# Side-chain edits at the interface of a minibinder with Cas2

The target is the CRISPR-associated endonuclease Cas2 from Coriobacteriia: MGVLRKSERSFGRTLGPSPSENKFYILVMFDIASRRKYTLLVRLLKRYSHRIQNSVFEGHLKPADIKMLLDEVEKLMRSERYFDPNDKVRIYKISGGCRAIIFGECETSDDDLSSDIFI

The starting design is an 86-residue minibinder: GNVVEEEFSPEKLERSAREFVELLRKNFGDPEGLEVLERNPELAARVLLLAKAFYEQLRRKGLDAKELKEAMDMLKSFIRRAARQQ

Predicted starting complex, target first:
């Protein structure tokens, strides 16, 4: 005859992540002229994401980690020591729609995401 | 440098992803995994953004045939991996 335990039946099975633990897909692409700044950015991005091309990283991050990533990228891009007006970092966050955060000199804005892709 | 923020509505992102899927079909036929993109707008949007990232990198560096092939192989691998997880 097994021991029946009331407390174990109901609660260990239903917990999902809280909203603050939800992860969002991010995609980072960059063009950095200085070798030193490039190295710093790559080391920074490796702490948050995975490299999929020389200048492209992807990850799935919690909101707090996204905020830290954005703050660190902004700090590097605004650094007087490493400033270069031709440097650019573009970060996409996907959560239903898409939000793009672009650091550096802005090119012409284009609302049609598919218009720049030629095969 | 400046910081610019752009936001794309879910509807606009989905429309752009659908247009991109049709572009893929037109240029490569019906590649394995394309049906998954048609059923999954969020996944199609990820593929679109990856393709955009690769194109922008290649545009700045010049369109090297080897790098273009590597980018296309990576997109196919991403689609195939995502289809398996459906």

The site comprises a strand edge, a sheet face and the target's C-terminal tail. Binder strand 1 pairs with the edge through backbone hydrogen bonds to target Cys98, Ala100 and Ile102. Binder helix 3 covers the largely nonpolar face, including target Leu27, Met29, Tyr92 and Ile94. The tail, which mixes acidic residues with the hydrophobic Leu113, Ile117, Phe118 and Ile119, runs along binder helices 1 and 3.

All structures and outcomes here are computed predictions rather than measurements, and real binding may differ. Each mutant is made from and compared with the baseline, the best design so far, and edits always refer to binder residues.

## The polar rim and the tail

With Leu23Gln+Gln57Arg, the modelled interface improves. Leu23 in binder helix 1 only grazes target Ile117 and Ile119, whereas glutamine hydrogen-bonds to the backbone of target Ser114. In helix 3, Gln57 has little contact, but the longer arginine lies against target Asp31 and hydrogen-bonds to target Ser55. Either new polar contact could account for the gain, and both edits enter the baseline.

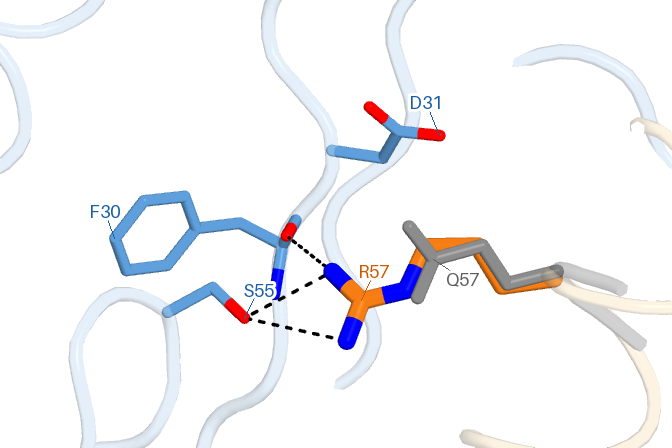
Gln57Arg near target Phe30, Asp31 and Ser55, with the old binder laid onto the new pose; the old side chain is gray, the new one orange and the target's residues blue. In every panel, a dashed line is a polar contact in that particular model; the description keeps to bonds found in a majority of the models.

The modelled interface deteriorates with Arg60Trp, which is discarded. Arg60 in binder helix 3 forms a salt bridge with target Asp31, although it also sits near the positive target Lys88. The mutant cannot be placed reliably, so its contacts are unknown. A bulky aromatic ring plausibly suits this charged rim poorly.

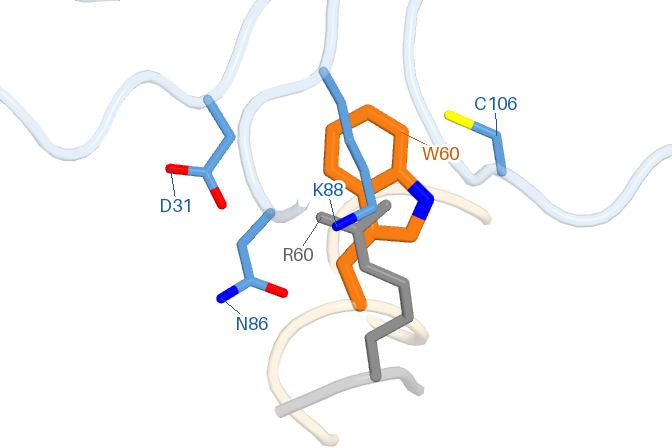
Arg60Trp with target Asp31, Asn86, Lys88 and Cys106.

Gly1Glu+Lys52Met makes the modelled interface deteriorate sharply. The binder's N-terminal Gly1 only brushes target Met77, Arg78 and Phe83, while Lys52 in helix 3 rests on target Leu113 and Ile117. No dependable pose emerges to show whether the new terminal acid or the loss of the lysine is responsible. Neither edit is kept.

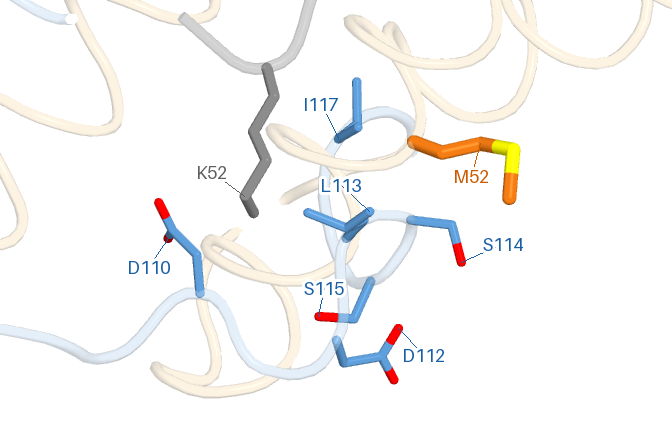
Lys52Met, laid onto the earlier design's pose, with target Asp110, Asp112, Leu113 and Ile117.

## The strand edge

Glu7Met leaves the modelled interface essentially unchanged. Glu7 in binder strand 1 makes marginal contact with target Cys98 and Arg99. Methionine settles against that arginine, as does binder Glu5, while binder Tyr55 loses contact with target Ile117. The extra packing brings no net benefit, and the baseline retains Glu7.

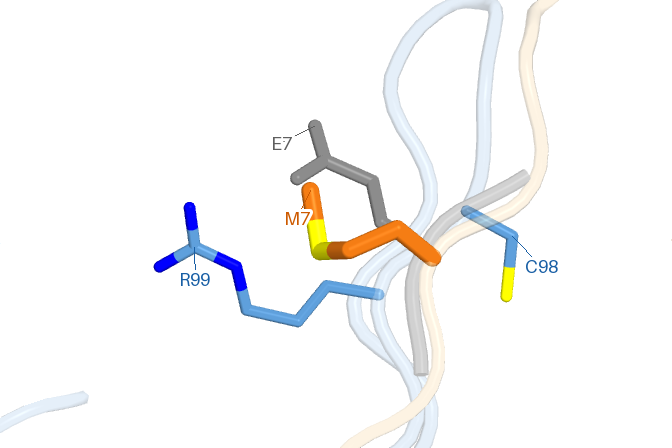
Glu7Met beside target Cys98 and Arg99.

At the adjacent position, Glu6Ile improves the modelled interface and is carried forward. The backbone hydrogen bond to target Ala100 persists, while the side chain trades a hydrogen bond with target Ser109 for packing against target Asp111. Binder Lys52 also gains a hydrogen bond to the backbone of target Asp112. Isoleucine favors strand geometry and removes a negative charge beside the acidic tail, and either property may contribute.

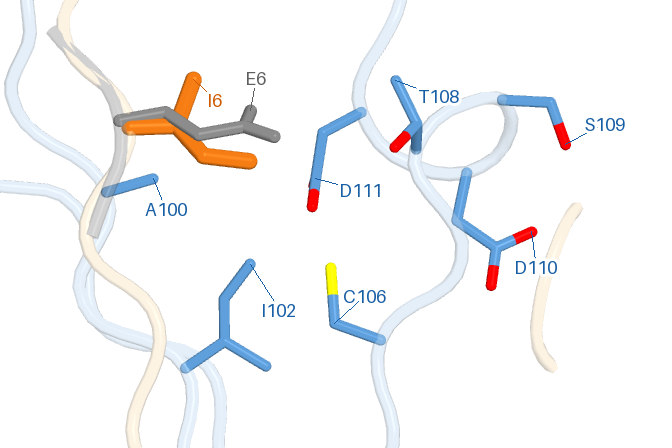
Glu6Ile with target Ala100, Ile102, Ser109 and Asp111.

Under Asn2Ala+Pro10Ala, the modelled interface deteriorates severely, and the baseline stands. Binder Asn2 shares a backbone hydrogen bond with target Gly104, and Pro10, at the start of helix 1, sits against target Gly96 and Gly97. The mutant docks differently, with neither alanine in lasting contact. Since these positions flank the paired strand, they may help to align it, but their effects cannot be separated.

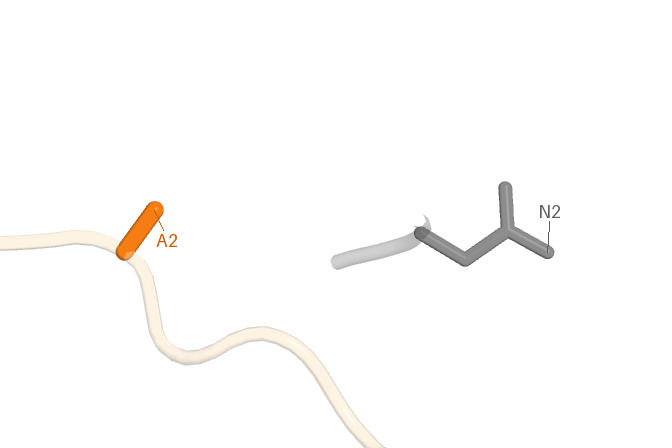
Asn2Ala, with the old binder laid onto the new pose and no target residue near enough to draw.

## The binder helices and the neighboring strand

The modelled interface deteriorates with Lys52Leu+Phe78Tyr. Leucine contacts target Leu113 and Ile117 but cannot reproduce the lysine's hydrogen bond to the backbone of target Asp112. In binder helix 4, tyrosine preserves the contact with target Ile52 and adds a hydrogen bond to target Tyr25. Together with the earlier methionine, this suggests that binder position 52 needs a polar group, though neither replacement is tested alone. Both edits are dropped.

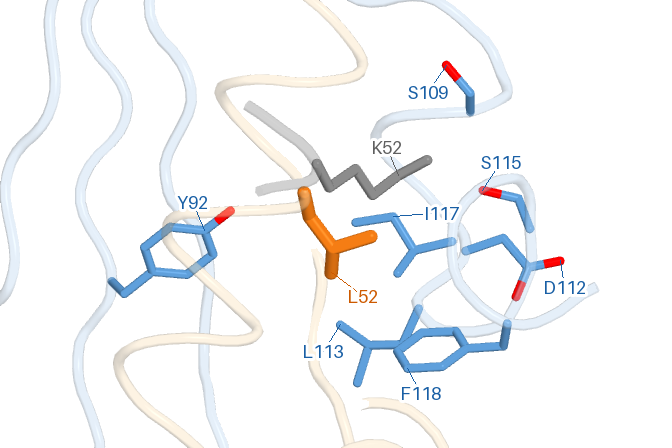
Lys52Leu among target Tyr92, Asp112, Leu113 and Ile117.

Glu5Val+Glu56Gln causes the modelled interface to deteriorate and is not retained. Binder Glu5 forms a salt bridge with target Arg99 and lies against target Ile101, while Glu56 in helix 3 sits near the like-charged target Asp110. The mutant adopts another pose, in which neither new residue holds a contact. Any relief of repulsion seems to be outweighed, perhaps by the loss of the glutamate's contacts at the strand edge.

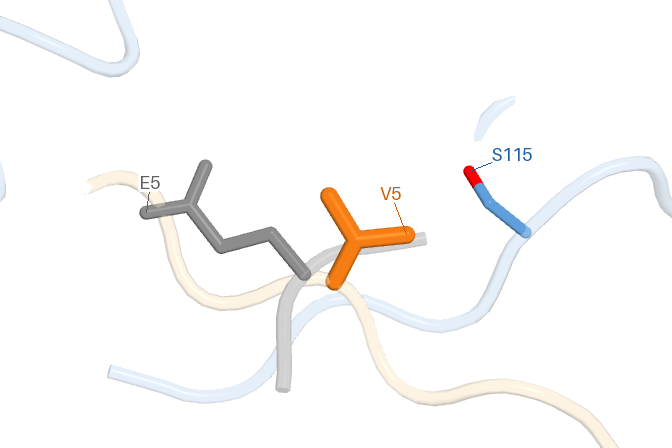
Glu5Val with target Ser115, the old binder laid onto the new pose.

With Asn2Arg+Tyr55Arg, the modelled interface improves, and the pair joins the baseline. Binder position 2 keeps its backbone bond to target Gly104. In helix 3, Tyr55 lies against target Ile117 and Phe118; arginine stays against Ile117 and hydrogen-bonds to its backbone. Binder Gln23 also gains contacts with target Ser115 and Asp116. Added positive charge probably complements the acidic tail, although neither edit can be credited alone.

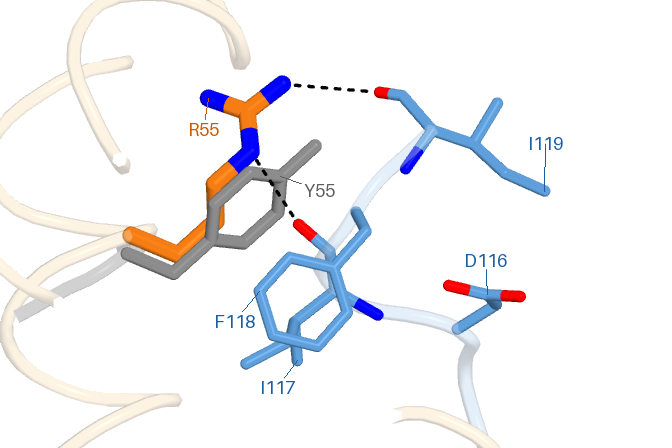
Tyr55Arg beside target Asp116, Ile117, Phe118 and Ile119.

For Ser16Glu+Arg60Ser, the modelled interface deteriorates. Ser16 in binder helix 1 touches target Leu113. Glutamate adds hydrogen bonding to target Ser114 but brings its charge close to target Asp112, and binder Gln23 loses its newly gained contacts. Serine at binder position 60 gives up the arginine's hydrogen bond to the backbone of target Asn86. Repulsion and lost contacts may outweigh the new bonds, and the mutant is set aside.

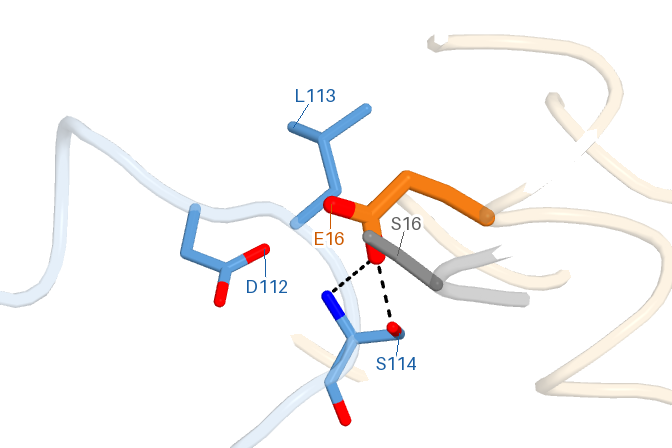
Ser16Glu with target Asp112, Leu113 and Ser114.

The modelled interface deteriorates under Lys52His+Arg60Ser, so the baseline is unchanged. Binder Lys52 hydrogen-bonds to target Ser115 and the Asp112 backbone. Histidine bonds instead to target Tyr92 and lies against target Asp110 and Leu113. Binder Ser60 again has no lasting partner. With contacts both gained and lost, the structure does not identify which edit is costly.

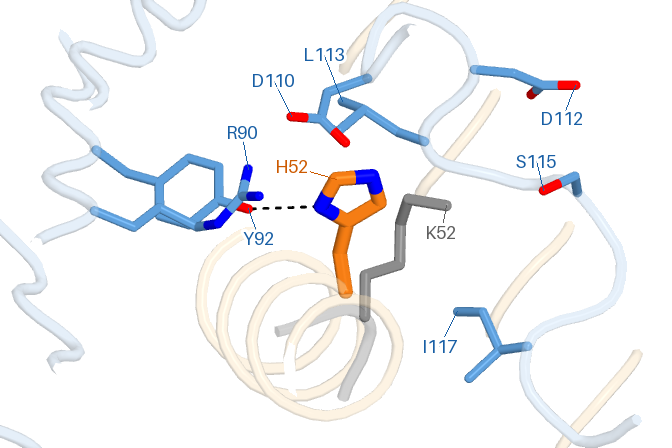
Lys52His among target Tyr92, Asp110, Asp112, Leu113 and Ser115.

## The sheet face and its borders

Phe8Trp+Leu50Phe+Lys52His improves the modelled interface, and all three edits are adopted. In binder strand 1, tryptophan retains the phenylalanine's backbone bond to target Cys98 and its packing, while also reaching target Ala100 and hydrogen-bonding to the backbone of target Asp111. In helix 3, Phe50 covers target Met29 and Val56 as leucine does, but touches target Gln53 in place of Leu27.

Binder His52 hydrogen-bonds to target Tyr92 and the Asp110 backbone, linking sheet and tail. Elsewhere, binder Arg46 gains a hydrogen bond to target His60, and binder Glu5 loses its salt bridge. The aromatic rings may fill the interface more completely. Histidine is evidently acceptable in this combination, though its own contribution remains unresolved.

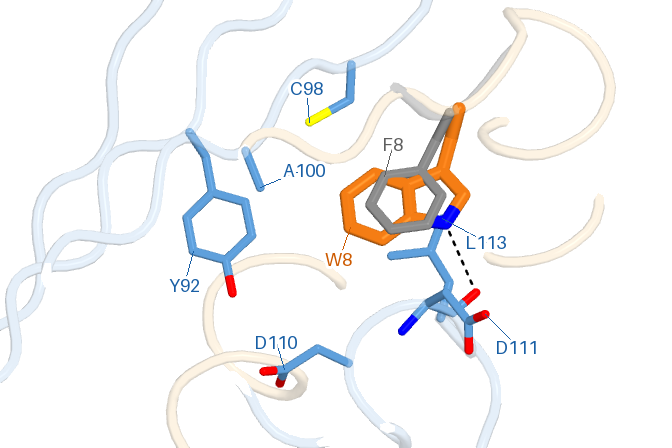
Phe8Trp with target Cys98, Ala100, Asp111 and Leu113.

With Val3Ala+Phe54Ala, the modelled interface improves, giving a new baseline. In the binder's N-terminal loop, alanine keeps the valine's contact with target Phe103 but not with target Glu74. Phe54 in helix 3 scarcely reaches target Met29, whereas alanine meets target Phe118, so the smaller residue may make room for the tail. Binder Glu5 regains its salt bridge with target Arg99. Binder Arg2 loses its backbone bond to target Gly104, which thus appears dispensable.

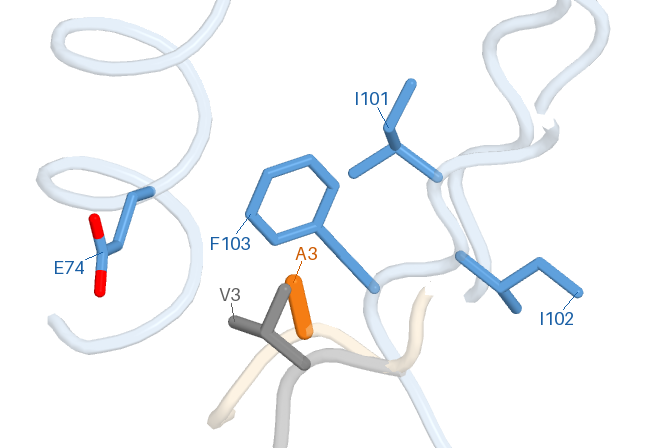
Val3Ala near target Glu74, Ile101, Ile102 and Phe103.

The modelled interface holds about level with Leu49Ile+Arg60Ser, and neither edit is taken up. In binder helix 3, isoleucine preserves the leucine's contacts with target Tyr92, Ile94 and Cys98 and adds target Leu113. Serine forfeits the arginine's bonds to target Asp31 and Asn86, but removes a like charge near target Lys88. Binder Lys61 now pairs with target Asp31, which may explain why losing the arginine is tolerated here.

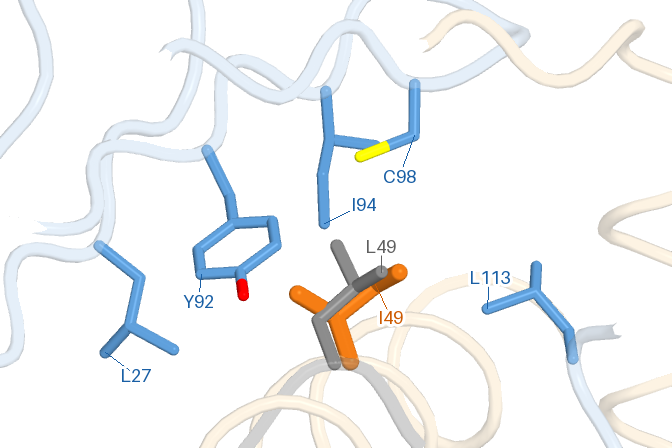
Leu49Ile among target Leu27, Tyr92, Ile94, Cys98 and Leu113.

Trp8Pro+Arg59Asn makes the modelled interface deteriorate greatly and is rejected. Binder Trp8 joins the target's strand edge to its tail, and Arg59 in helix 3 hydrogen-bonds to target Ser109. The mutant has no trustworthy placement. Proline lacks both the large ring and the backbone NH used in strand pairing, making it a likely cause, although the shorter asparagine may contribute.

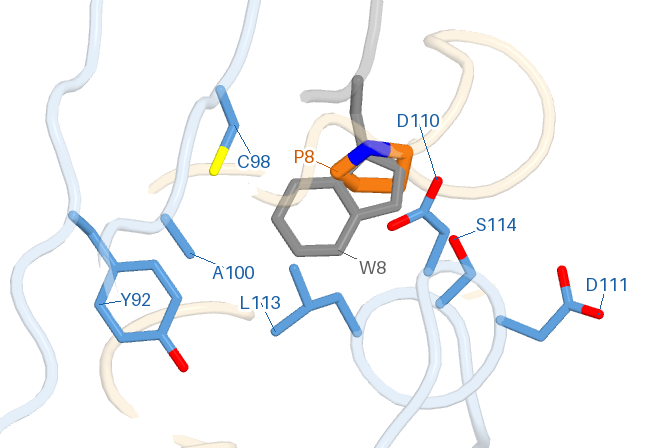
Trp8Pro with target Cys98, Ala100, Asp111 and Leu113.

With Glu5Phe+Arg46Gly, the modelled interface deteriorates steeply, and the baseline stays. Binder Glu5 engages target Arg99 and Ile101, while Arg46 in helix 3 rests on target Tyr25 and hydrogen-bonds to target His60. The mutant's position is too uncertain to assign contacts. Phenylalanine cannot form a salt bridge, and glycine removes a side chain and tends to destabilize helices, so either could be responsible.

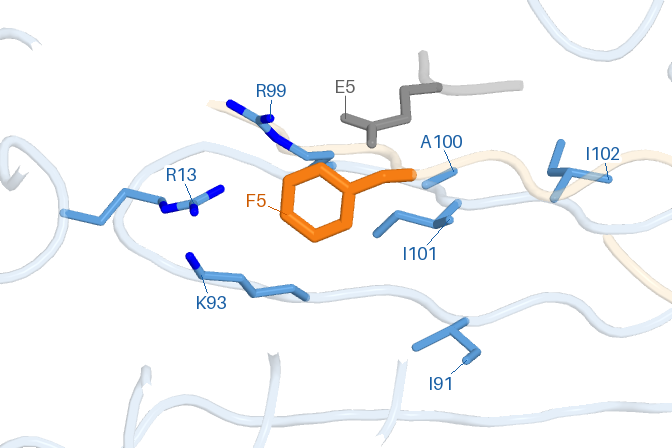
Glu5Phe, laid onto the earlier design's pose, with target Lys93, Arg99 and Ile101.

## The whole interface

The best design carries Asn2Arg+Val3Ala+Glu6Ile+Phe8Trp+Leu23Gln+Leu50Phe+Lys52His+Phe54Ala+Tyr55Arg+Gln57Arg. Its modelled interface improves greatly on that of the starting design and is predicted with confidence.

Its sequence is: GRAVEIEWSPEKLERSAREFVEQLRKNFGDPEGLEVLERNPELAARVLLFAHAARERLRRKGLDAKELKEAMDMLKSFIRRAARQQ

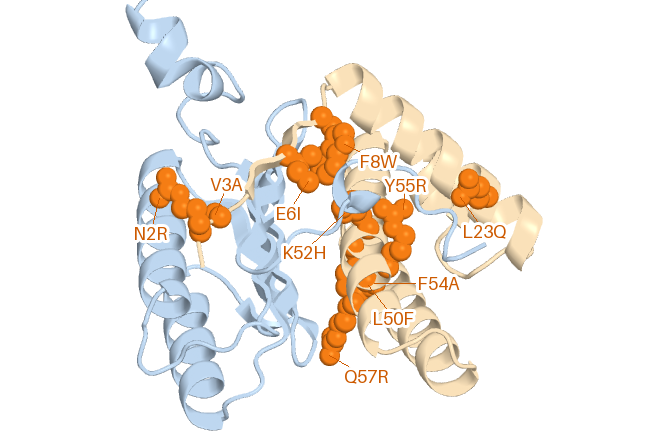
The final complex, with the target pale blue, the binder pale orange and the side chains that differ from the start as orange spheres.

At the strand edge, the predictions favor a binder strand whose positions 4, 6 and 8 pair with target Ile102, Ala100 and Cys98. Isoleucine at binder position 6 is the only gain isolated by a single edit; the other preferences are inferred largely from combined edits and contacts. Glutamate at position 5 suits target Arg99, and tryptophan at position 8 supplies both packing and a hydrogen bond to the tail.

On the sheet face, the predictions favor hydrophobic side chains at binder positions 49, 50 and 78, bordered by arginines at 46, 57 and, less strictly, 60. Along the tail, they favor hydrogen-bond donors at binder positions 52 and 55 and a small residue at 54, beside target Phe118.

The changes to avoid, by these predictions, are tryptophan at binder position 60 and, on the evidence of combined edits, proline in the paired strand, glycine at 46, nonpolar residues at 5 or 52, added acids at 1 or 16, and loss of binder Pro10.